# A nanobody against the helices and loops of a transposase

The starting design was a 115-residue nanobody whose three binding loops (CDRs) and nearby framework lay against an Actinomycetes transposase. Every structure and outcome here was computed, and none has been tested experimentally.

Target sequence: MGRQSYSAEFRRKVLDLLAWGRSVAAVAHDLDLSDQSICNWRRQDRIDRGEAPGLSSAENHSRRRGR

Starting nanobody: QVQLVESGGGLVQAGGSLRLSCAASGFISSIAIMYWYRQAPGKEREWVAAISLRSGWTEYADSVKGRFTISRDNAKNTVYLQMNSLKPEDTAVYYCYVLRPNEYWGQGTQVTVSA

Predicted structure:
Amino acid sequence: MGRQSYSAEFRRKVLDLLAWGRSVAAVAHDLDLSDQSICNWRRQDRIDRGEAPGLSSAENHSRRRGR
Amino acid sequence: QVQLVESGGGLVQAGGSLRLSCAASGFISSIAIMYWYRQAPGKEREWVAAISLRSGWTEYADSVKGRFTISRDNAKNTVYLQMNSLKPEDTAVYYCYVLRPNEYWGQGTQVTVSA
Repeated sequence: MGRQSYSAEFRRKVLDLLAWGRSVAAVAHDLDLSDQSICNWRRQDRIDRGEAPGLSSAENHSRRRGR
Repeated sequence: QVQLVESGGGLVQAGGSLRLSCAASGFISSIAIMYWYRQAPGKEREWVAAISLRSGWTEYADSVKGRFTISRDNAKNTVYLQMNSLKPEDTAVYYCYVLRPNEYWGQGTQVTVSA
């Protein structure tokens, strides 16, 4: 709940920074996020767009995996 | 809590300049990235520029590069967008936005560029 979870919109905007050419380390530093969280969000986004194997966000939501 | 208030919009002739301000009421730390977006009538909101309050890097949409400059004054919790060589296609409501664990949008300021 609450303040420690990140909205889908927030995660999308973080990933947009990477697409615009910012490194994971730079974005993590500027927003006080872990590199791991950003990498996890990028990997999930690639899965959701069909560019990598794995369970989509919708599939993860309906199953316990990826919690 | 943070409120973002944009100002500086108005009517300007093509080729003219405007400077927009986005002031944060309430405390905002340097751990944030601030953006300008714009939305023209009947169009999707589009990104214009971004600045890191912590590291100071900037990025611009291709459509505004060389004409717009984003800057910050952390002591005043304010970000600016200097818009030069304005074109009618720059006409839009301009919004500021802060990206941090909590996301905040301003209410927007109208910029109208007459031919």

Numbering is sequential along each chain, with no antibody scheme. CDR1 reached from target Leu31 and Asp32 to Leu17 and Trp20, CDR2 gathered around target Asp30, and CDR3 covered target Phe10 and Lys13. Each candidate was built on the best nanobody so far, the working design, and compared with it. All mutations were in the binder.

## Aromatic side chains across the binding face

The first candidate was p.Trp57Gln/p.Glu103Asp. Trp57 had rested on target Leu17, Arg22 and Asp30, hydrogen-bonding to the last, while Glu103 bonded to target Ser7 and touched Phe10. The calculation disfavored the pair and gave no reliable pose, so new contacts could not be read. Glutamine may have been too small to replace the indole ring.

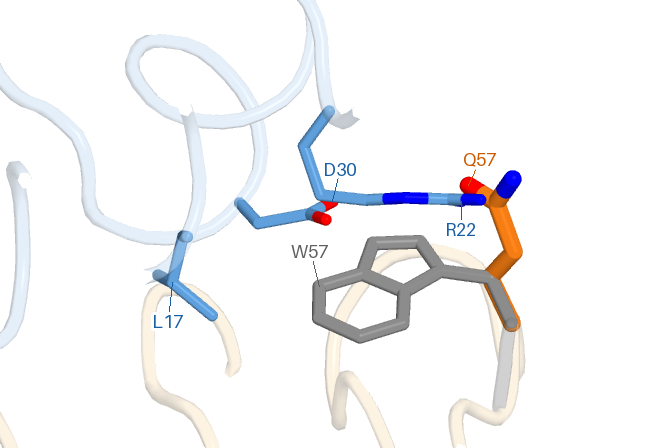
p.Trp57Gln overlaid on the earlier pose, with the old side chain gray, the new one orange, and target Leu17, Arg22 and Asp30 blue. Dashes in these pictures mark polar contacts in a single prediction; only those that persist from model to model count as bonds in the text.

In p.Ser30Ile/p.Tyr35Trp, the serine had only grazed target Asp30, and the tyrosine lay against target Leu17 and Trp20. This was disfavored, with an uncertain placement. Both side chains grew, so crowding was one possible cause.

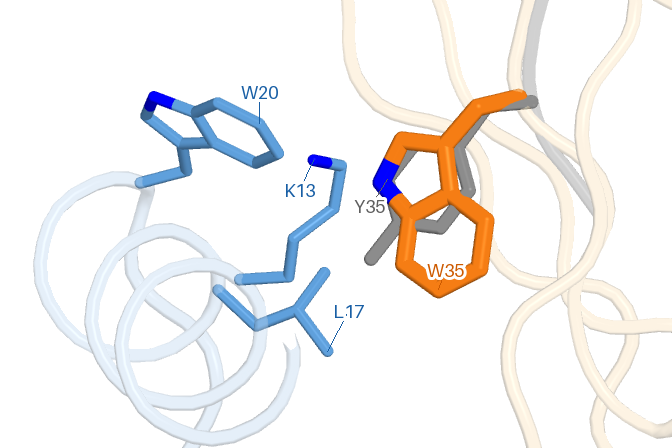
p.Tyr35Trp beside target Lys13, Leu17 and Trp20.

Next, p.Tyr35Thr/p.Arg54Pro changed the same tyrosine and an arginine that leaned on target His29 and Asp30, bonding to the His29 backbone. The calculation disfavored it and found no convincing pose. Proline cannot donate that hydrogen bond, though losing the aromatic ring could also have mattered.

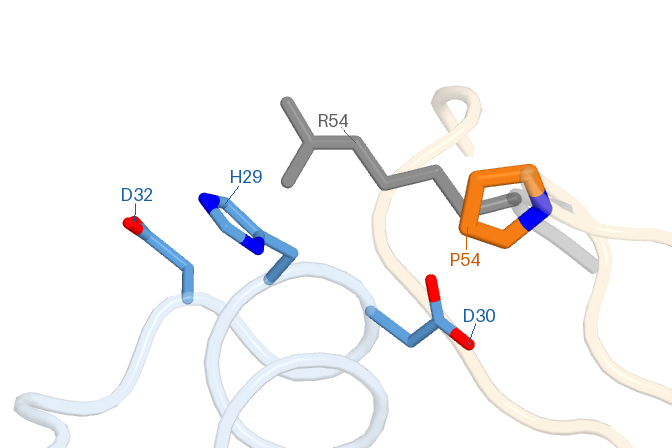
p.Arg54Pro with target His29, Asp30 and Asp32.

## Around target Asp30, Leu31 and Phe10

The single mutation p.Ala32Gln lengthened a residue in faint contact with target Asp30 and Leu31. It was disfavored. No dependable pose showed why, but the loop may have had little room there.

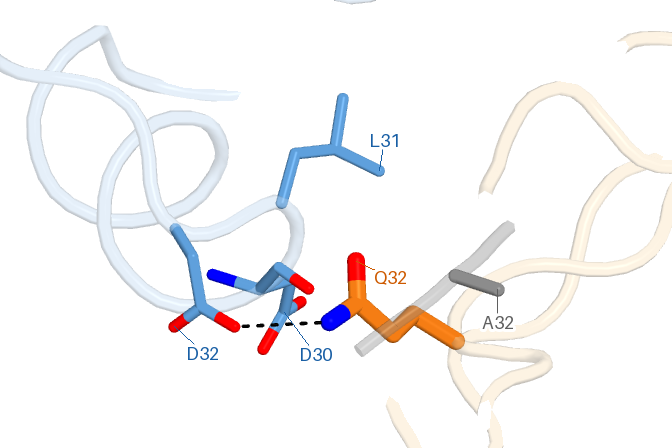
p.Ala32Gln near target Asp30, Leu31 and Asp32.

With p.Ile33Thr/p.Arg100Gly, the binder exchanged an isoleucine seated on target Asp30 and Leu31 and an arginine that brushed target Phe10 and Leu31. The calculation strongly disfavored this and left the pose unresolved. Reduced hydrophobic surface or a looser CDR3 could have been responsible.

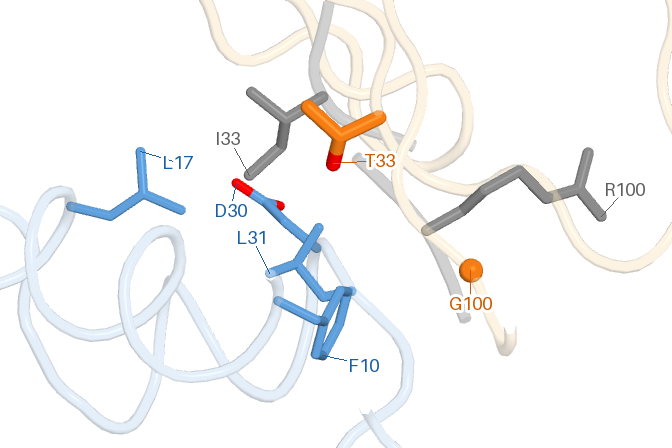
p.Ile33Thr/p.Arg100Gly with target Phe10, Leu17, Asp30 and Leu31.

The candidate p.Trp57Arg/p.Tyr97Asp replaced the ring over target Leu17, Arg22 and Asp30, and another against target Lys13. It was disfavored and could not be placed reliably. Trading two packing surfaces for charges probably made the face harder to bury.

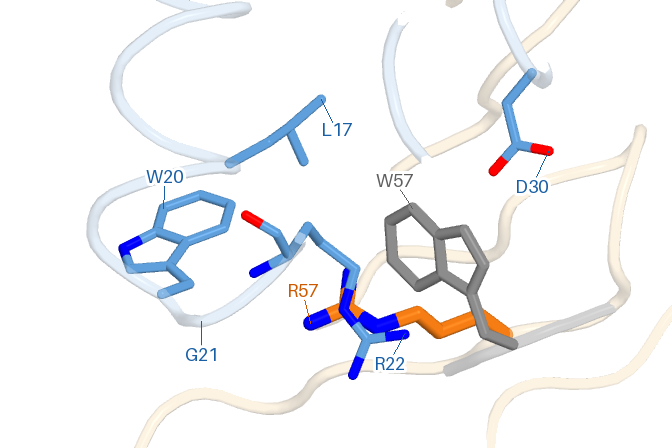
p.Trp57Arg on the earlier pose, near target Leu17, Trp20, Arg22 and Asp30.

Then p.Ala32Glu/p.Glu103Asp altered the alanine bordering target Asp30 and Leu31, and the glutamate bonded to target Ser7. This pair was strongly disfavored, again without a clear pose. Glu32 might have been repelled by target Asp30, and the shorter Asp103 might have missed its partner.

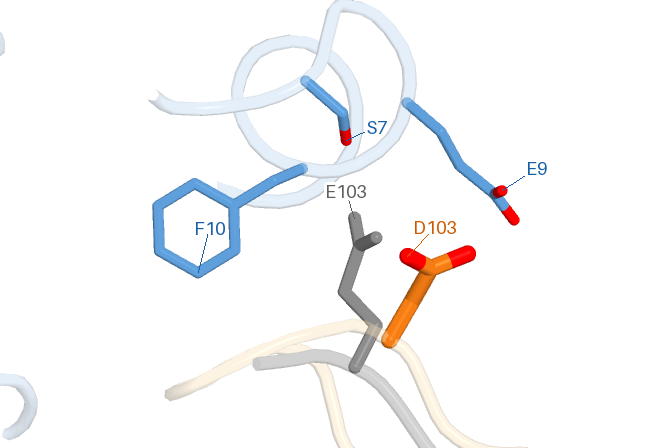
p.Glu103Asp on the earlier pose, beside target Ser7, Glu9 and Phe10.

## The CDR2 and CDR3 contacts

The mutation p.Ser52Leu removed a hydroxyl that hydrogen-bonded to target Asp30. The calculation favored it, and it became the working design. Leu52 packed against target Leu17 and Asp30, suggesting that hydrophobic contact was worth more here than the serine's bond.

Other contacts shifted too. Binder Arg54 gained a salt bridge to target Asp32, which binder Ile31 stopped touching. Binder Tyr35 moved from target Leu17 and Trp20 to Lys13, and binder Tyr37 formed a hydrogen bond to that lysine.

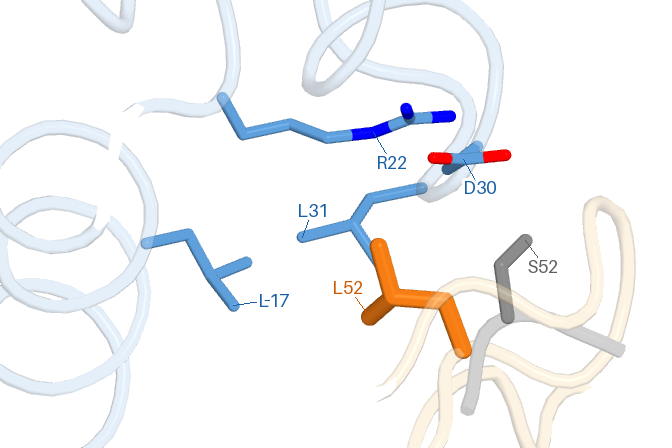
p.Ser52Leu among target Leu17, Arg22, Asp30 and Leu31.

On this background came p.Leu99His/p.Arg100Ser. Leu99 lay across target Glu9, Phe10 and Lys13, while Arg100 now touched target Phe10 and bonded to the Leu31 backbone. The calculation strongly disfavored the change, offering no trustworthy pose. Histidine and serine probably made a poorer cover for the target's phenyl ring.

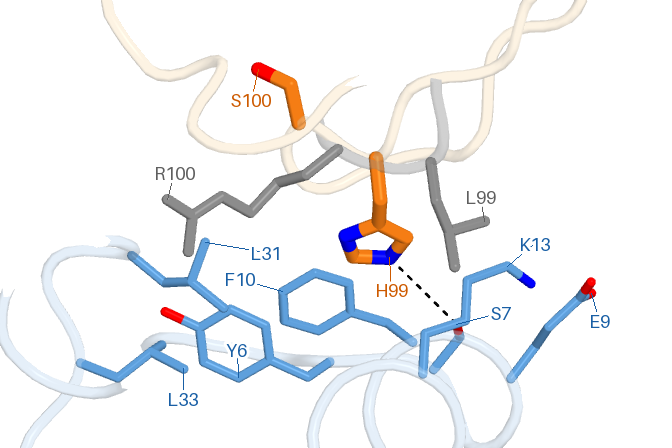
p.Leu99His/p.Arg100Ser with target residues including Glu9, Phe10, Lys13 and Leu31.

The candidate p.Leu52Phe enlarged the side chain resting on target Leu17 and Asp30. It was strongly disfavored, and its placement was uncertain. Since leucine beat both serine and phenylalanine, the site seemed to suit a medium-sized hydrophobic group.

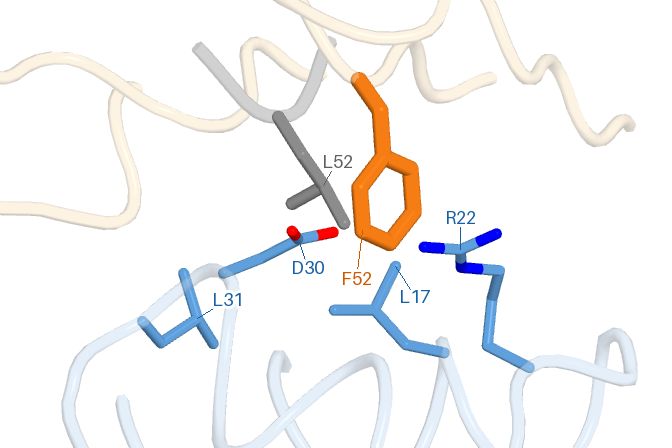
p.Leu52Phe among target Leu17, Arg22, Asp30 and Leu31.

Nearby, p.Ser55Asp changed a serine that hydrogen-bonded to target Arg22 and Asp30, with its backbone also bonding to Asp30. The calculation strongly disfavored it. No firm pose emerged, but a carboxylate beside target Asp30 would be expected to repel it.

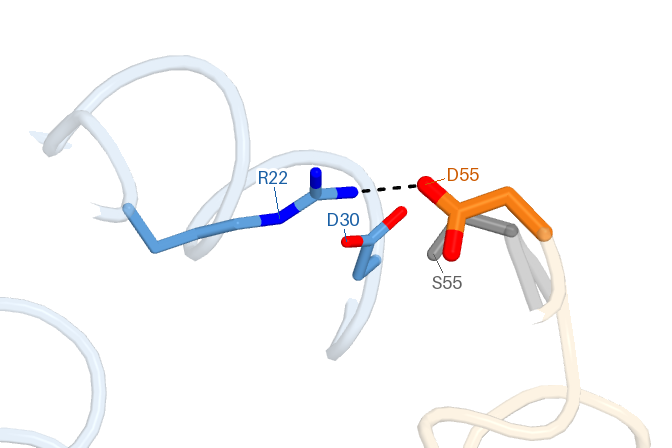
p.Ser55Asp beside target Arg22 and Asp30.

In p.Arg54Thr/p.Ser55Ile, that serine changed along with the arginine spanning target His29, Asp30 and Asp32. This was strongly disfavored, with no settled pose. The polar network probably suffered, since threonine lacks arginine's reach and charge, and isoleucine has no hydroxyl.

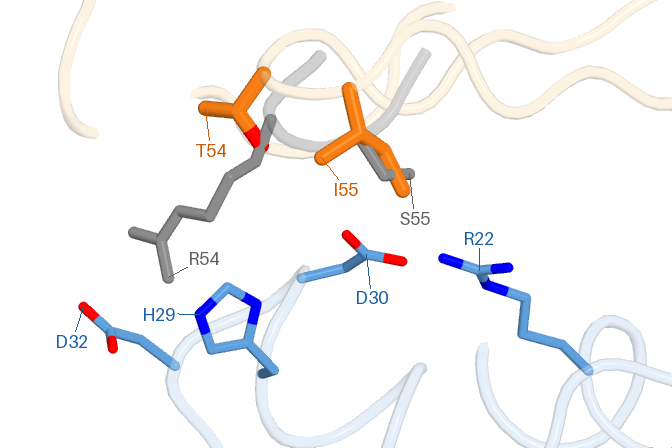
p.Arg54Thr/p.Ser55Ile on the earlier pose, with target Arg22, His29, Asp30 and Asp32.

Alone, p.Arg100Gly removed the side chain contacting target Phe10 and the Leu31 backbone. The calculation disfavored it. Gly100 only skimmed target Phe10, binder Arg54 lost its salt bridge to target Asp32, and binder Leu99 left target Glu9. The cost may therefore have spread beyond the mutated site.

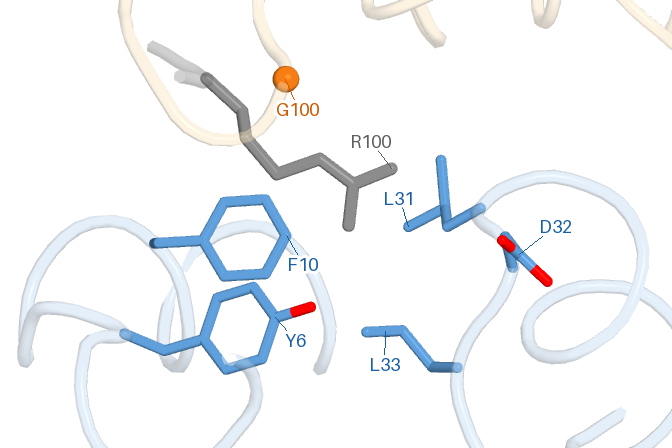
p.Arg100Gly near target Tyr6, Phe10, Leu31, Asp32 and Leu33.

The pair p.Leu52Phe/p.Glu59Leu changed the leucine on target Leu17 and Asp30, and a glutamate lying against target Trp20. It was strongly disfavored and yielded no reliable pose. Phe52 had fared badly alone, so little could be concluded about Leu59.

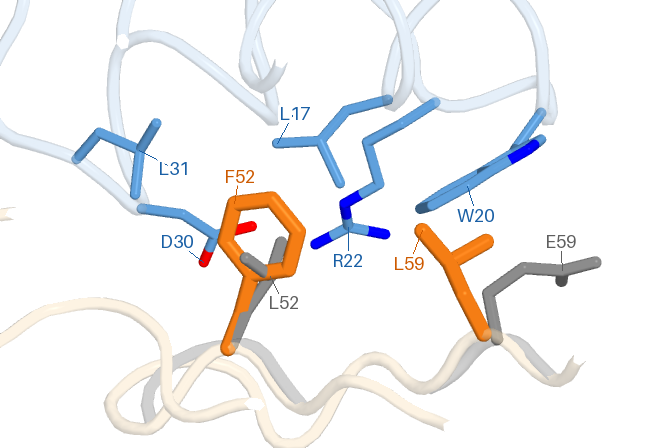
p.Leu52Phe/p.Glu59Leu on the earlier pose, with target Leu17, Trp20, Arg22, Asp30 and Leu31.

## CDR1 and CDR3 by target Leu31 and Lys13

In p.Ala32Gly/p.Tyr97Pro, the alanine had lightly touched target Asp30 and Leu31, and the tyrosine had rested on target Lys13. The calculation favored this candidate, and both mutations joined Leu52 in the working design.

Gly32 remained at the margin, and Pro97 made no lasting target contact. However, binder Ile31 now packed against target Leu31 and Asp32, and binder Pro101 reached target Tyr6. Binder Arg100 gave up its contacts with target Phe10 and Leu31, and binder Leu99 left target Glu9. Glycine frees a backbone and proline restricts it, so reshaped loops were a plausible cause, though neither mutation could be credited alone.

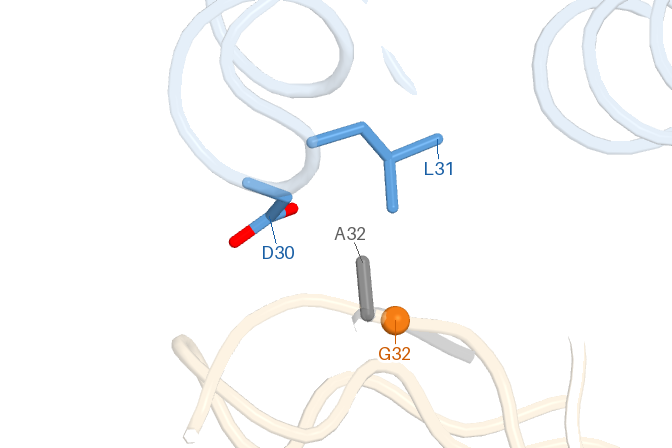
p.Ala32Gly next to target Asp30 and Leu31.

Then p.Ile31His replaced the isoleucine lying on target Leu31 and Asp32. It was disfavored by the calculation. Histidine touched the same residues, so the contacts did not explain the result.

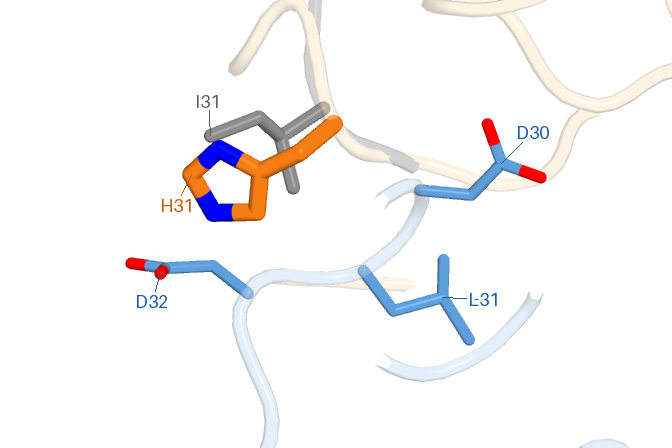
p.Ile31His with target Asp30, Leu31 and Asp32.

For p.Ile33Tyr/p.Leu99Ile, the old contacts were Ile33 on target Leu31, and Leu99 on target Phe10 and Lys13. The calculation strongly disfavored the pair. Both positions kept their partners, with Tyr33 adding target Phe10 and Ile99 adding target Glu9. Binder Arg100 regained its earlier contacts, and binder Tyr37 packed against target Lys13. Yet binder Ile31 came off target Leu31 and Asp32, and binder Arg54 stopped packing against target His29. Gains on one side may have pulled the other out of place.

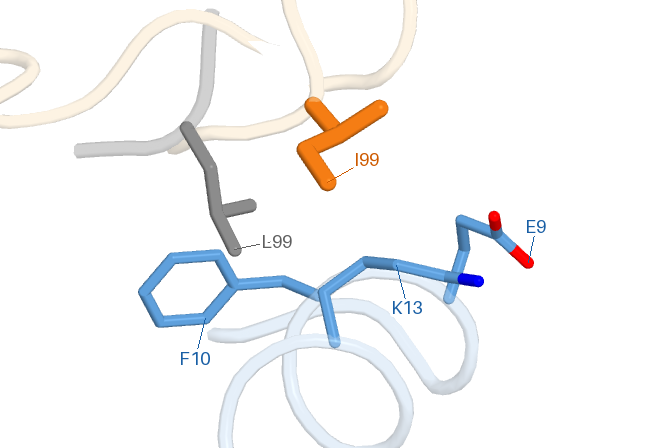
p.Leu99Ile beside target Glu9, Phe10 and Lys13, with the old binder overlaid on the new pose.

## The rings of target Trp20 and Phe10

The candidate p.Ala50Asp/p.Glu59Asp changed two neighbors of target Trp20, which Ala50 grazed and Glu59 lay against. It was strongly disfavored, with no clear pose. Burying a new charge and shortening the side chain along the ring could both have been costly.

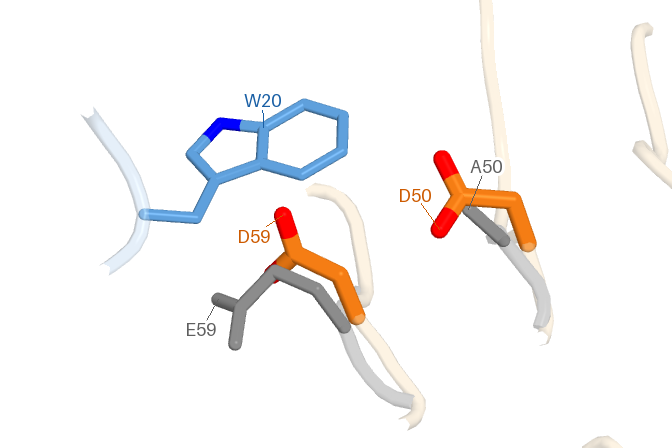
p.Ala50Asp/p.Glu59Asp on the earlier pose, beside target Trp20.

In p.Ser30Asn/p.Leu99Val, the serine had no persistent target contact, and the leucine covered target Phe10 and Lys13. The calculation favored the pair, and both were kept. Asn30 also lacked a steady partner, Val99 kept both of leucine's, and binder Tyr37 lost its hydrogen bond to target Lys13. The compact valine may have fitted better, but the contacts did not explain the gain, and neither mutation was tried alone.

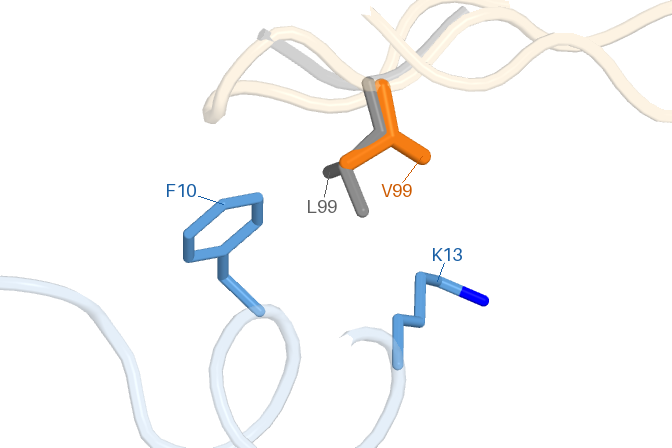
p.Leu99Val against target Phe10 and Lys13.

## The interface as a whole

The best design carried p.Ser30Asn/p.Ala32Gly/p.Ser52Leu/p.Tyr97Pro/p.Leu99Val. The calculation strongly favored it over the start, although confidence in its predicted interface was only moderate.

Final nanobody: QVQLVESGGGLVQAGGSLRLSCAASGFISNIGIMYWYRQAPGKEREWVAAILLRSGWTEYADSVKGRFTISRDNAKNTVYLQMNSLKPEDTAVYYCPVVRPNEYWGQGTQVTVSA

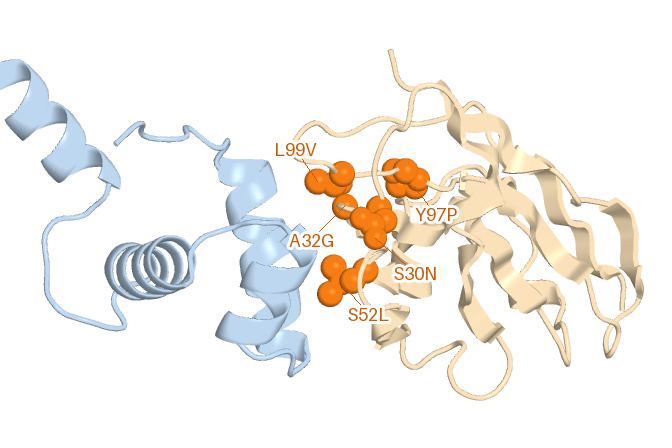
The final complex, with the target pale blue, the binder pale orange, and side chains that differ from the start as orange spheres.

The predictions favored a binder whose CDR2 combined packing and polar bonds around target Asp30. Leucine at binder position 52, reaching target Leu17, was the only gain traced to a single mutation. Beside it, binder Arg54 offered a long, positive side chain to target His29 and Asp32, and binder Ser55 offered a small hydroxyl to target Arg22 and Asp30. Binder Trp47, Trp57 and Glu59 supplied broad or long surfaces for target Trp20.

Elsewhere, the predictions favored modest aliphatic side chains: binder Ile31 and Ile33 on target Leu31, and binder Val99 and Pro101 around target Phe10. Target Lys13 was met by the ring of binder Tyr35 and a salt bridge from binder Glu103. Binder Gly32 and Pro97 were favored together, perhaps for loop shape.

The clearest things to avoid in the binder, each disfavored alone, were phenylalanine at 52, aspartate at 55, glutamine at 32, histidine at 31 and glycine at 100. Every candidate that added a negative charge was also disfavored, though most carried a second mutation.